The binder covers a patch of Cystatin-A3, from Dictyostelium discoideum, formed mainly by two loops and the strands beside them. Hydrophobic and aromatic side chains lie there around an asparagine, with charged residues nearby.

Target sequence: MTGGISPHPINATPEIQEITNTVKEQLEKKLGTNYSIFQAISYKKQLVNGMNYFIKVKTDNGYDHIRVYEAFKGTPNLVSVQQHKSLEDDITYF

Starting design, a 63-residue minibinder with four helices: QFSMLRAVRKFKKKGSPSDRDEFAEEIYDEFMESEKNSEFAEKYKNMSKKDYFEMLEWLLKKL

A model of the two together, with the target as the first chain:
């Protein structure tokens, strides 16, 4: 693993919300659902060759944690998801 | 061992744009060699020296 994951979550910013919106459809297709609520709450980041973001997202059904990879000059892509999280669940590396 | 995080941190510490450009050029070959076997190899296999400098700037803004 290149680069460490940040140890403390950061409050979501408009930039992180934009990244989150970019992968919304990918997640909806993966899970077979449609979200009315898809709001980034907080995140951790990891500098690799690009950026990994581990984002806590409030959805219609509670909270999910998503991992998103952003390559230099690339479009953010959904890497993985952990469903059935709570607001209080810590963001961990996955 | 090449580390992108270490590279970006060293890049940040350079005192001028000229020093940053020189640094990027100096370590470009090391970066490209390390990428041959990384999970990002296909994405970055044709990256130019200029692209690499721009990537360091982009990553610095993300820190």
């Amino acid at each position: 693993m290149t680069g460490g994951i940040s140890p403390h979550p950061i409050n979501a910013t408009p930039e992180i919300q934009e990244i989150t919106n970019t992968v919304k459809e990918q997640l909806e297709k993966k899970l077979g659902t449609n979200y009315s609520i898809f709001q980034a709450i907080s995140y951790k980041k990891q500098l690799v060759n690009g950026m990994n973001y581990f984002i806590k997202v409030k959805t219609d059904n509670g909270y999910d944690h998503i991992r998103v990879y952003e390559a230099f000059k690339g479009t953010p892509n959904l890497v993985s998801v952990q469903q059935h999280k709570s607001l209080e669940d810590d963001i961990t590396y996955f | 061992q090449f580390s992108m995080l270490r590279a970006v941190r060293k890049f940040k510490k350079k005192g001028s744009p000229s020093d940053r450009d020189e640094f990027a050029e100096e370590i470009y070959d090391e970066f490209m060699e390390s990428e041959k076997n990384s999970e990002f190899a296909e994405k970055y296999k044709n990256m130019s020296k200029k692209d690499y400098f721009e990537m360091l700037e982009w990553l610095l803004k993300k820190l």

One target loop carries V48, N49 and G50, flanked by strand residues L47 and M51. The other carries A71, F72 and K73, following Y69 and E70. All structures and binding effects here are computed rather than measured, and they may be mistaken.

## Round 1

The binder is modified through M to F at position 4, L to N at position 5 and Y to I at position 44, and its predicted affinity falls sharply. No reliable pose emerges. In the starting design, M4 and L5 in helix 1 cover target L47, while Y44 in helix 3 hydrogen-bonds to target Y69 and the backbone of N49 and F72. Isoleucine cannot make side-chain hydrogen bonds, and asparagine is a poor partner for leucine, but the three effects cannot be separated. The start remains the working design.

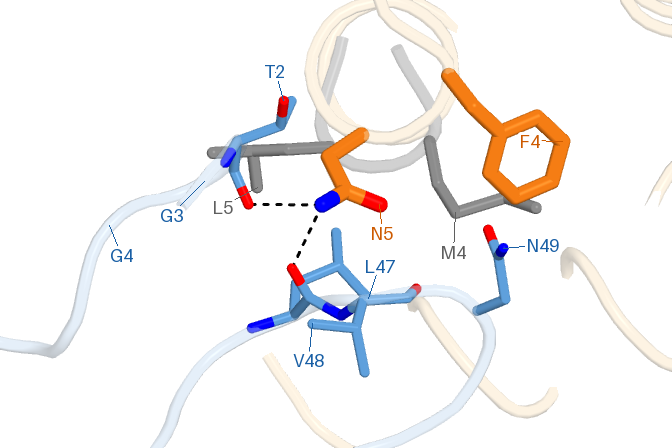
L to N at position 5 and M to F at position 4, with old side chains in gray, new ones in orange and target residues, including L47, V48 and N49, in blue. In every panel, a dashed line is a polar contact in that particular model; the text goes by what most predictions agree on, which may be fewer bonds.

## Round 2

Our model estimates that F to W at position 31, F to Y at position 40 and K to G at position 61 together boost binding slightly. In helix 2, F31 only grazes target N49, whereas W31, with its ring NH, rests against it and forms a hydrogen bond. Y40 keeps the contacts of F40 with target V48, N49 and Y69, and position 61 has no lasting contact either way. Binder L63 loses its backbone hydrogen bond to target K45. All three swaps enter the working design.

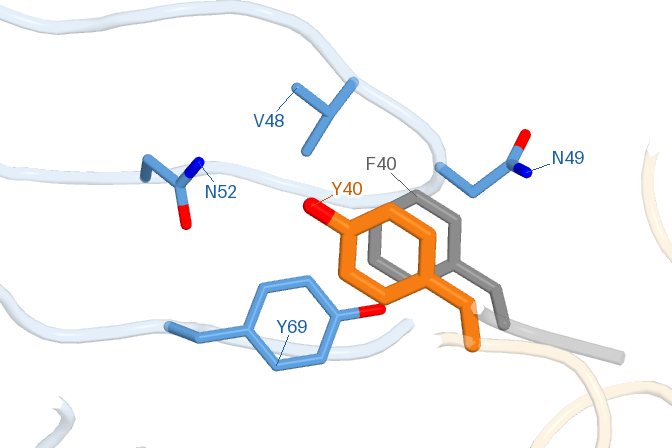
F to Y at position 40, beside target V48, N49 and Y69.

## Round 3

Predicted binding after W to F at position 31 is on par with that of the working design. This reversal gives up the hydrogen bond and most of the packing with target N49, so those contacts seem to add little by themselves. W31 stays.

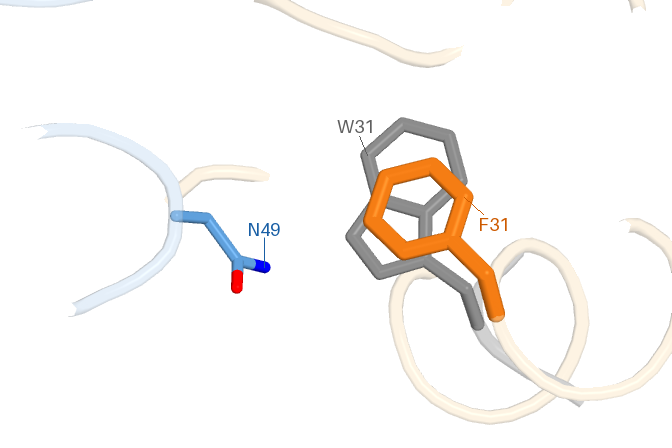
W to F at position 31, beside target N49.

## Round 4

In comparison to the working design, the binder carrying E to N at position 33 shows essentially no change in computed affinity. Neither side chain at this helix 2 position holds on to the target. Elsewhere, binder D51 gains a salt bridge to target K73 and L63 regains its bond to target K45, while W31 loses its bond to target N49. The swap is not kept.

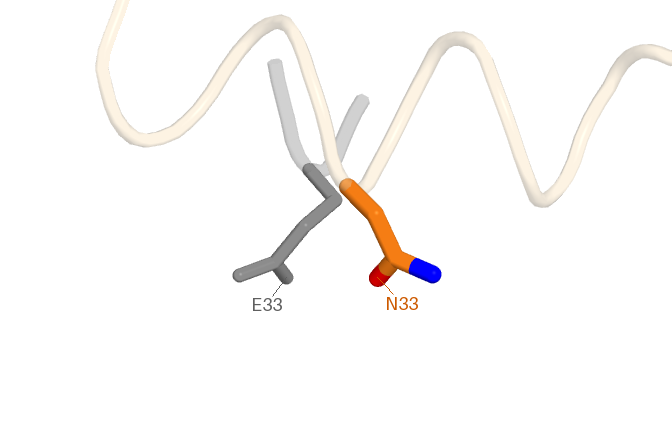
E to N at position 33, with no target residue near enough to draw.

## Round 5

With Y to V at position 44 and M to F at position 55, predicted affinity drops steeply, and the binder cannot be placed with confidence. Both original residues lie against target F72. Valine lacks the reach and the hydroxyl with which Y44 links the two target loops, and a rigid ring may fit poorly where the flexible M55 of helix 4 sits. Either could be responsible, and both are dropped.

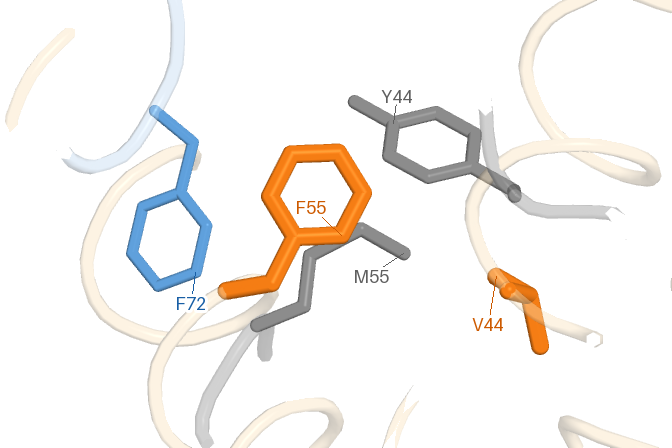
Y to V at position 44 and M to F at position 55 near target F72, with the old binder laid onto the new pose.

## Round 6

Our model estimates that L to Y at position 5 and V to Y at position 8 diminish binding. Both tyrosines still touch target L47, but binder M4 leaves target L47 and V48 for T2, and binder K43 loses target A71. The larger rings may displace helix 1, at a cost that new contacts with target K45 and K73 do not repay. L5 and V8 stay.

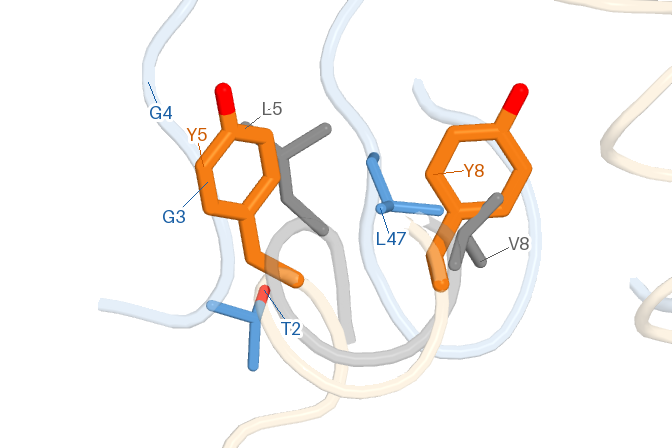
L to Y at position 5 and V to Y at position 8, near target T2, G3, G4 and L47.

## Round 7

Modelled binding after W to H at position 31, Y to L at position 40 and M to Y at position 55 is worse than that of the working design. H31 keeps a hydrogen bond to target N49, L40 loses target V48 and Y69, and Y55 adds a bond to the target backbone at N49. Meanwhile, binder S3 picks up target T2, and M4, L5 and V8 lose contacts with target V48 or L47. The new polar contacts may not make up for that lost hydrophobic packing. None of the swaps is kept.

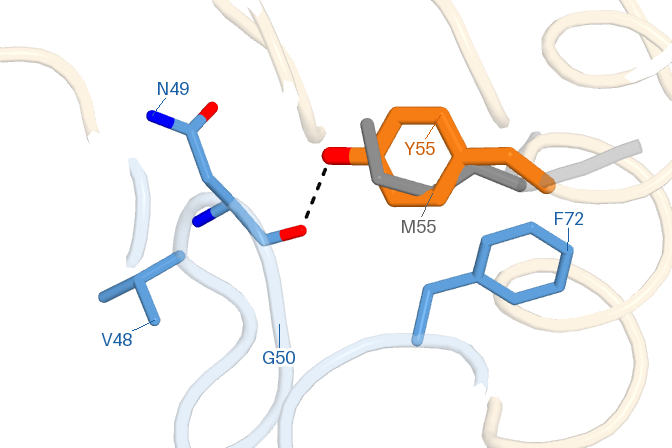
M to Y at position 55, beside target N49, G50 and F72.

## Round 8

Compared with the working design, the binder carrying only Y to L at position 40 shows about the same predicted affinity. Leucine retains target Y69 but gives up V48 and N49. Binder Y44 also loses its hold on target F72, while D51 and L63 gain polar contacts with target K73 and K45, respectively. The ring at position 40 appears dispensable, which suggests that the loss in round 7 involves the other swaps. Y40 stays.

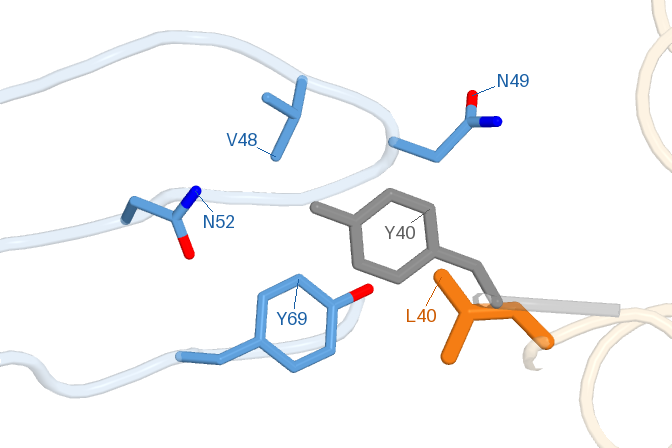
Y to L at position 40, beside target V48, N49 and Y69.

## Round 9

The binder is modified through E to F at position 54, and its predicted affinity rises. In helix 4, E54 touches target F72 and forms a salt bridge with target K73. Phenylalanine gives up the bridge and keeps the packing. A nonpolar ring may be a better neighbor for F72, and an exposed salt bridge is often worth little because water competes for both charges. F54 joins the working design.

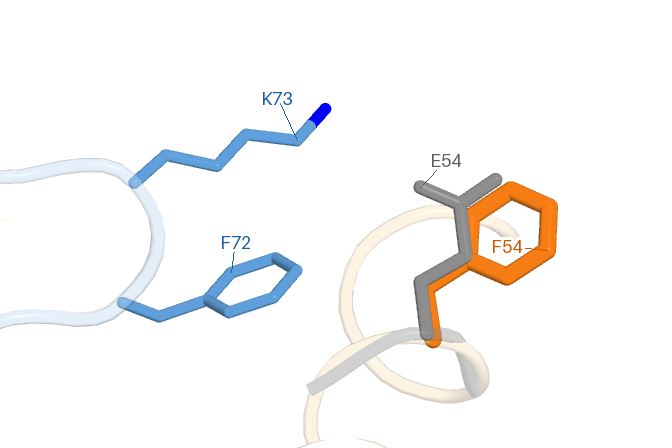
E to F at position 54, beside target F72 and K73.

## Round 10

Our model estimates that E to A at position 25, K to I at position 43 and F to E at position 54 leave binding about unchanged. Position 25 has no stable contact, I43 in helix 3 reaches target Y69 as well as A71, and E54 restores the bridge to target K73. Undoing round 9 might be expected to cost something, so the other swaps may compensate. None is carried forward.

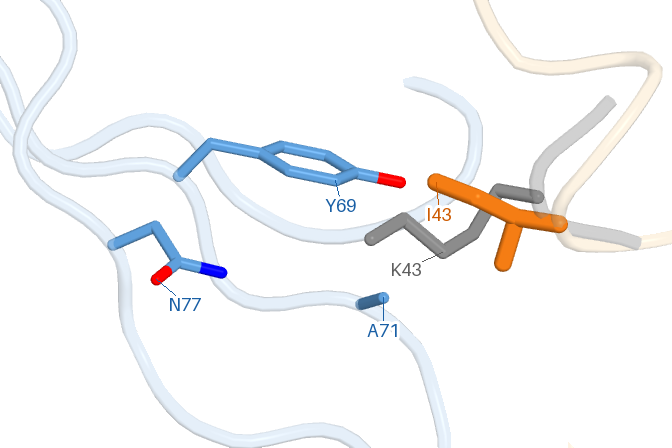
K to I at position 43, near target Y69, A71 and N77.

## Round 11

Computed binding after K to F at position 43 and L to A at position 59 is on par with that of the working design. F43 adds contact with target Y69, while the small A59 in helix 4 keeps target L47 but loses G50 and M51. Binder W58 now reaches target M51, perhaps covering for the missing leucine. The working design is unchanged.

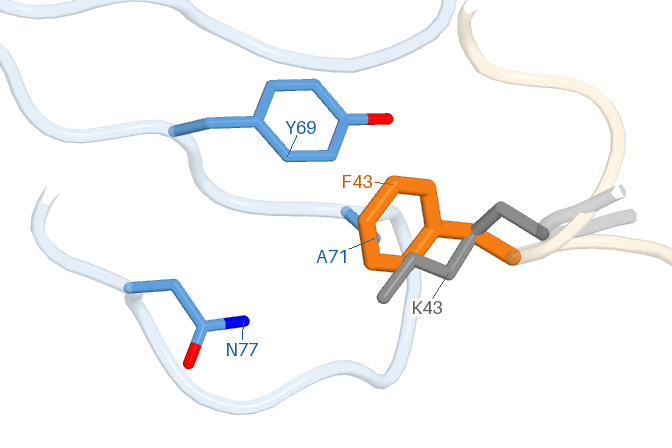
K to F at position 43, near target Y69, A71 and N77.

## Round 12

In comparison to the working design, the binder carrying Y to L at position 40, Y to M at position 44 and W to F at position 58 shows a large loss of predicted affinity. Its pose is uncertain. L40 alone is tolerated in round 8, so suspicion falls on the other two swaps. Methionine cannot reproduce the hydrogen bonds of Y44, and phenylalanine offers less surface than W58, which spans target G50, E70, A71 and F72. All three are discarded.

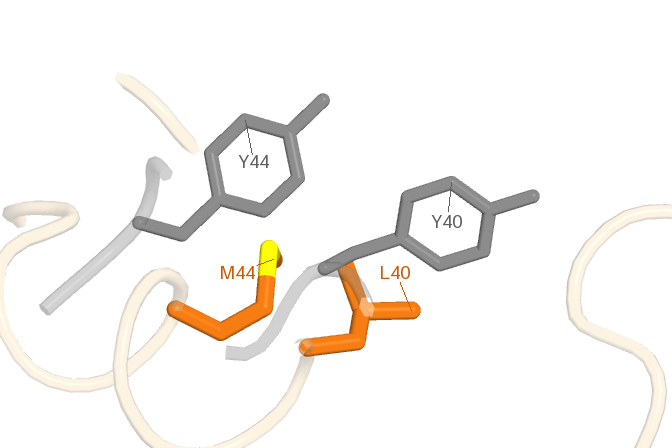
Y to M at position 44 and Y to L at position 40, with the old binder laid onto the new pose and no target residue near enough to draw.

## Round 13

With K to I at position 43 as the only swap, predicted affinity holds steady. The side chain trades target A71 for Y69, and binder M4 gains a contact with target N49. This looks like an even exchange, and it gives no sign that I43 alone supplies any compensation in round 10. K43 stays.

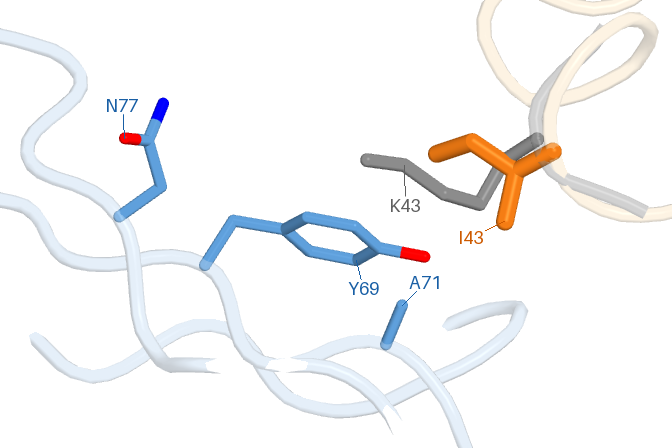
K to I at position 43, with target Y69, A71 and N77.

## Round 14

Our model estimates that K to L at position 14 and E to I at position 35 boost binding. Position 14 sits in a loop and makes no lasting target contact before or after. In helix 2, E35 hydrogen-bonds to target N49, whereas I35 only brushes it. The contacts do not explain the gain, though removing a charge near the interface could lower the cost of shedding water. Both swaps enter the working design.

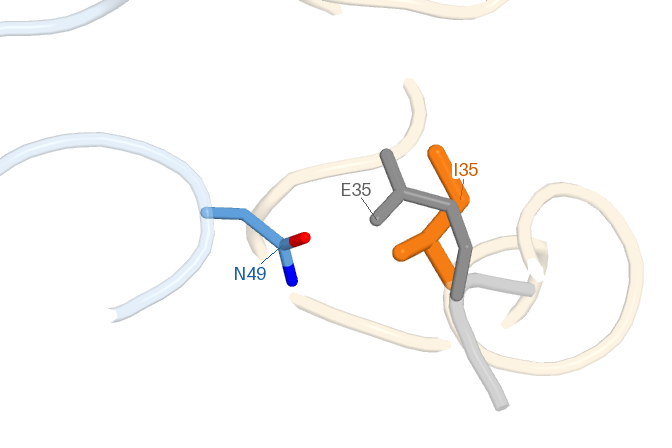
E to I at position 35, beside target N49.

## Round 15

Predicted binding after R to E at position 9 and F to E at position 54 roughly matches that of the working design. Position 9 in helix 1 has no stable partner on the target. F54 by now only skims target F72, whereas E54 lies against it and pairs with target K73. Binder K62, however, loses its salt bridge to target E15. The advantage of F54 may depend on the surrounding sequence. Neither swap is kept.

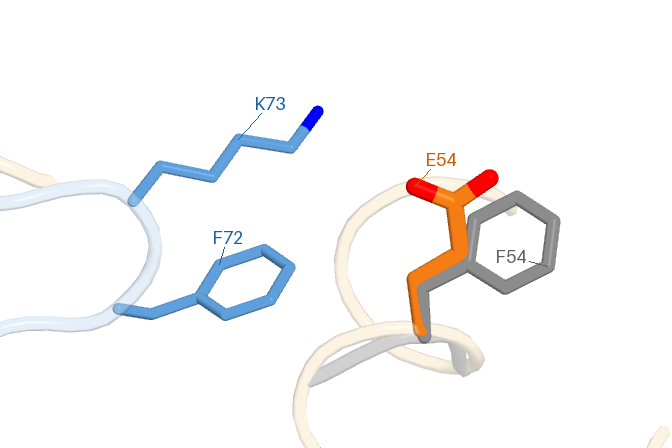
F to E at position 54, beside target F72 and K73.

## Round 16

Compared with the working design, the binder carrying M to I at position 4, F to Y at position 54 and K to N at position 62 shows no clear change in computed affinity. I4 keeps target L47 and V48 and adds N49, while Y54, like F54, hardly reaches target F72. At the end of helix 4, N62 loses the salt bridges to target E15 and E70, but retains the backbone bond to K45 and the packing against M51. A new hydrogen bond to target Y53 may help offset the loss. The swaps are not adopted.

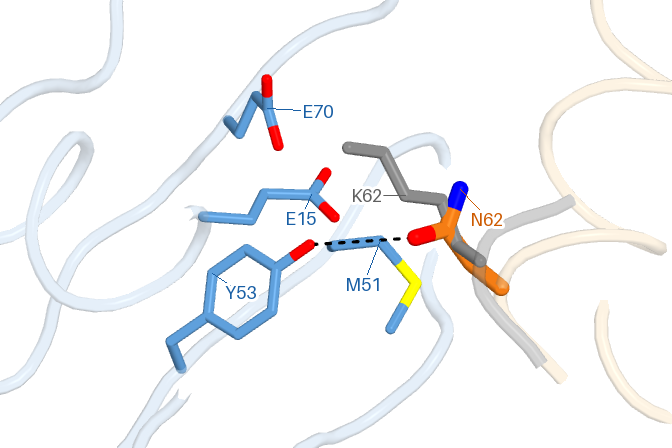
K to N at position 62, among target E15, M51, Y53 and E70.

## Round 17

The binder is modified through M to F at position 55, L to M at position 59 and K to H at position 62, and its predicted affinity falls sharply. There is no dependable pose from which to read new contacts. In the working design, M55 lies against target N49 and F72, L59 covers target L47, G50 and M51, and K62 pairs with target E15 and E70. Rings at positions 55 and 62 may disrupt the fit of this face of helix 4. All three swaps are dropped.

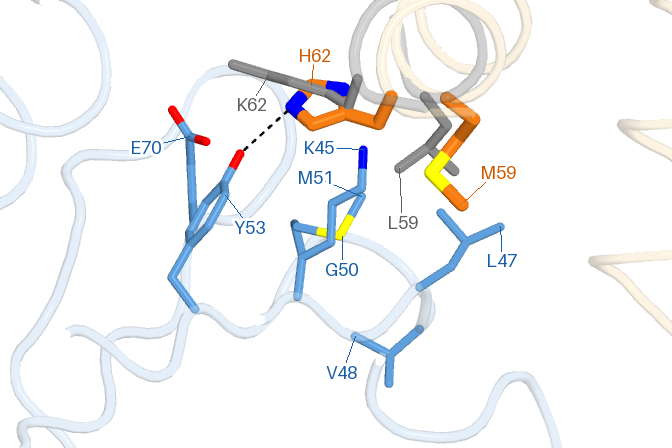
K to H at position 62 and L to M at position 59, near target K45, L47, M51 and E70.

## Round 18

Our model estimates that K to L at position 43, D to Q at position 51 and K to H at position 62 greatly diminish binding, again without a trustworthy pose. Position 43, beside target A71, accepts other hydrophobic residues, and D51 only grazes target F72 and K73. H62, shared with round 17, is therefore the likeliest cause, although it is never tested alone. Since N62 is tolerated, the shape of histidine may matter more than the lost charge. None of the swaps is kept.

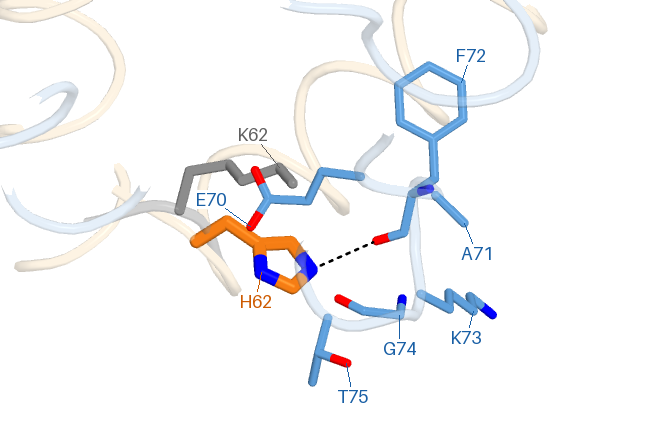
K to H at position 62 near target E70, F72 and K73, with the old binder laid onto the new pose.

## The resulting design

The best design is the working design from round 14: QFSMLRAVRKFKKLGSPSDRDEFAEEIYDEWMESIKNSEYAEKYKNMSKKDYFFMLEWLLGKL

It carries W31, Y40 and G61 from round 2, F54 from round 9, and L14 and I35 from round 14. It is predicted to bind far better than the start, with a confidently modelled interface.

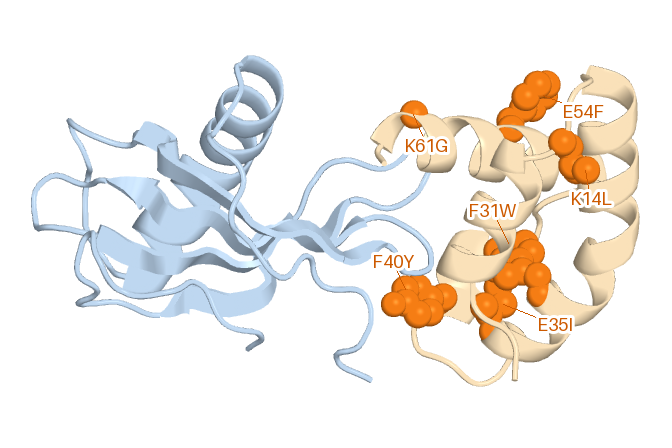
The whole final complex, with the target in pale blue, the binder in pale orange and side chains that differ from the start as orange spheres.

The predictions favor a binder that engages both target loops at once. Y44 offers a ring and hydrogen bonds among target N49, Y69 and F72, supported by a flexible M55 and a broad W58. Aliphatic side chains at binder positions 4, 5, 8 and 59 cover target L47. Position 62 suits lysine, which pairs with target E15 and E70, or a small polar asparagine. Positions 31, 40 and 43 are more permissive. Nonpolar residues are favored at positions 14 and 35, tested only together, and in at least one setting at position 54, even at the price of a polar contact.

The predictions argue against replacing Y44, placing an aromatic ring at position 55 or histidine at position 62, and putting tyrosines at positions 5 and 8, although each warning rests on combined swaps. On this surface, they favor preserving the packing around target L47, N49 and F72 over adding hydrogen bonds or salt bridges at its edge.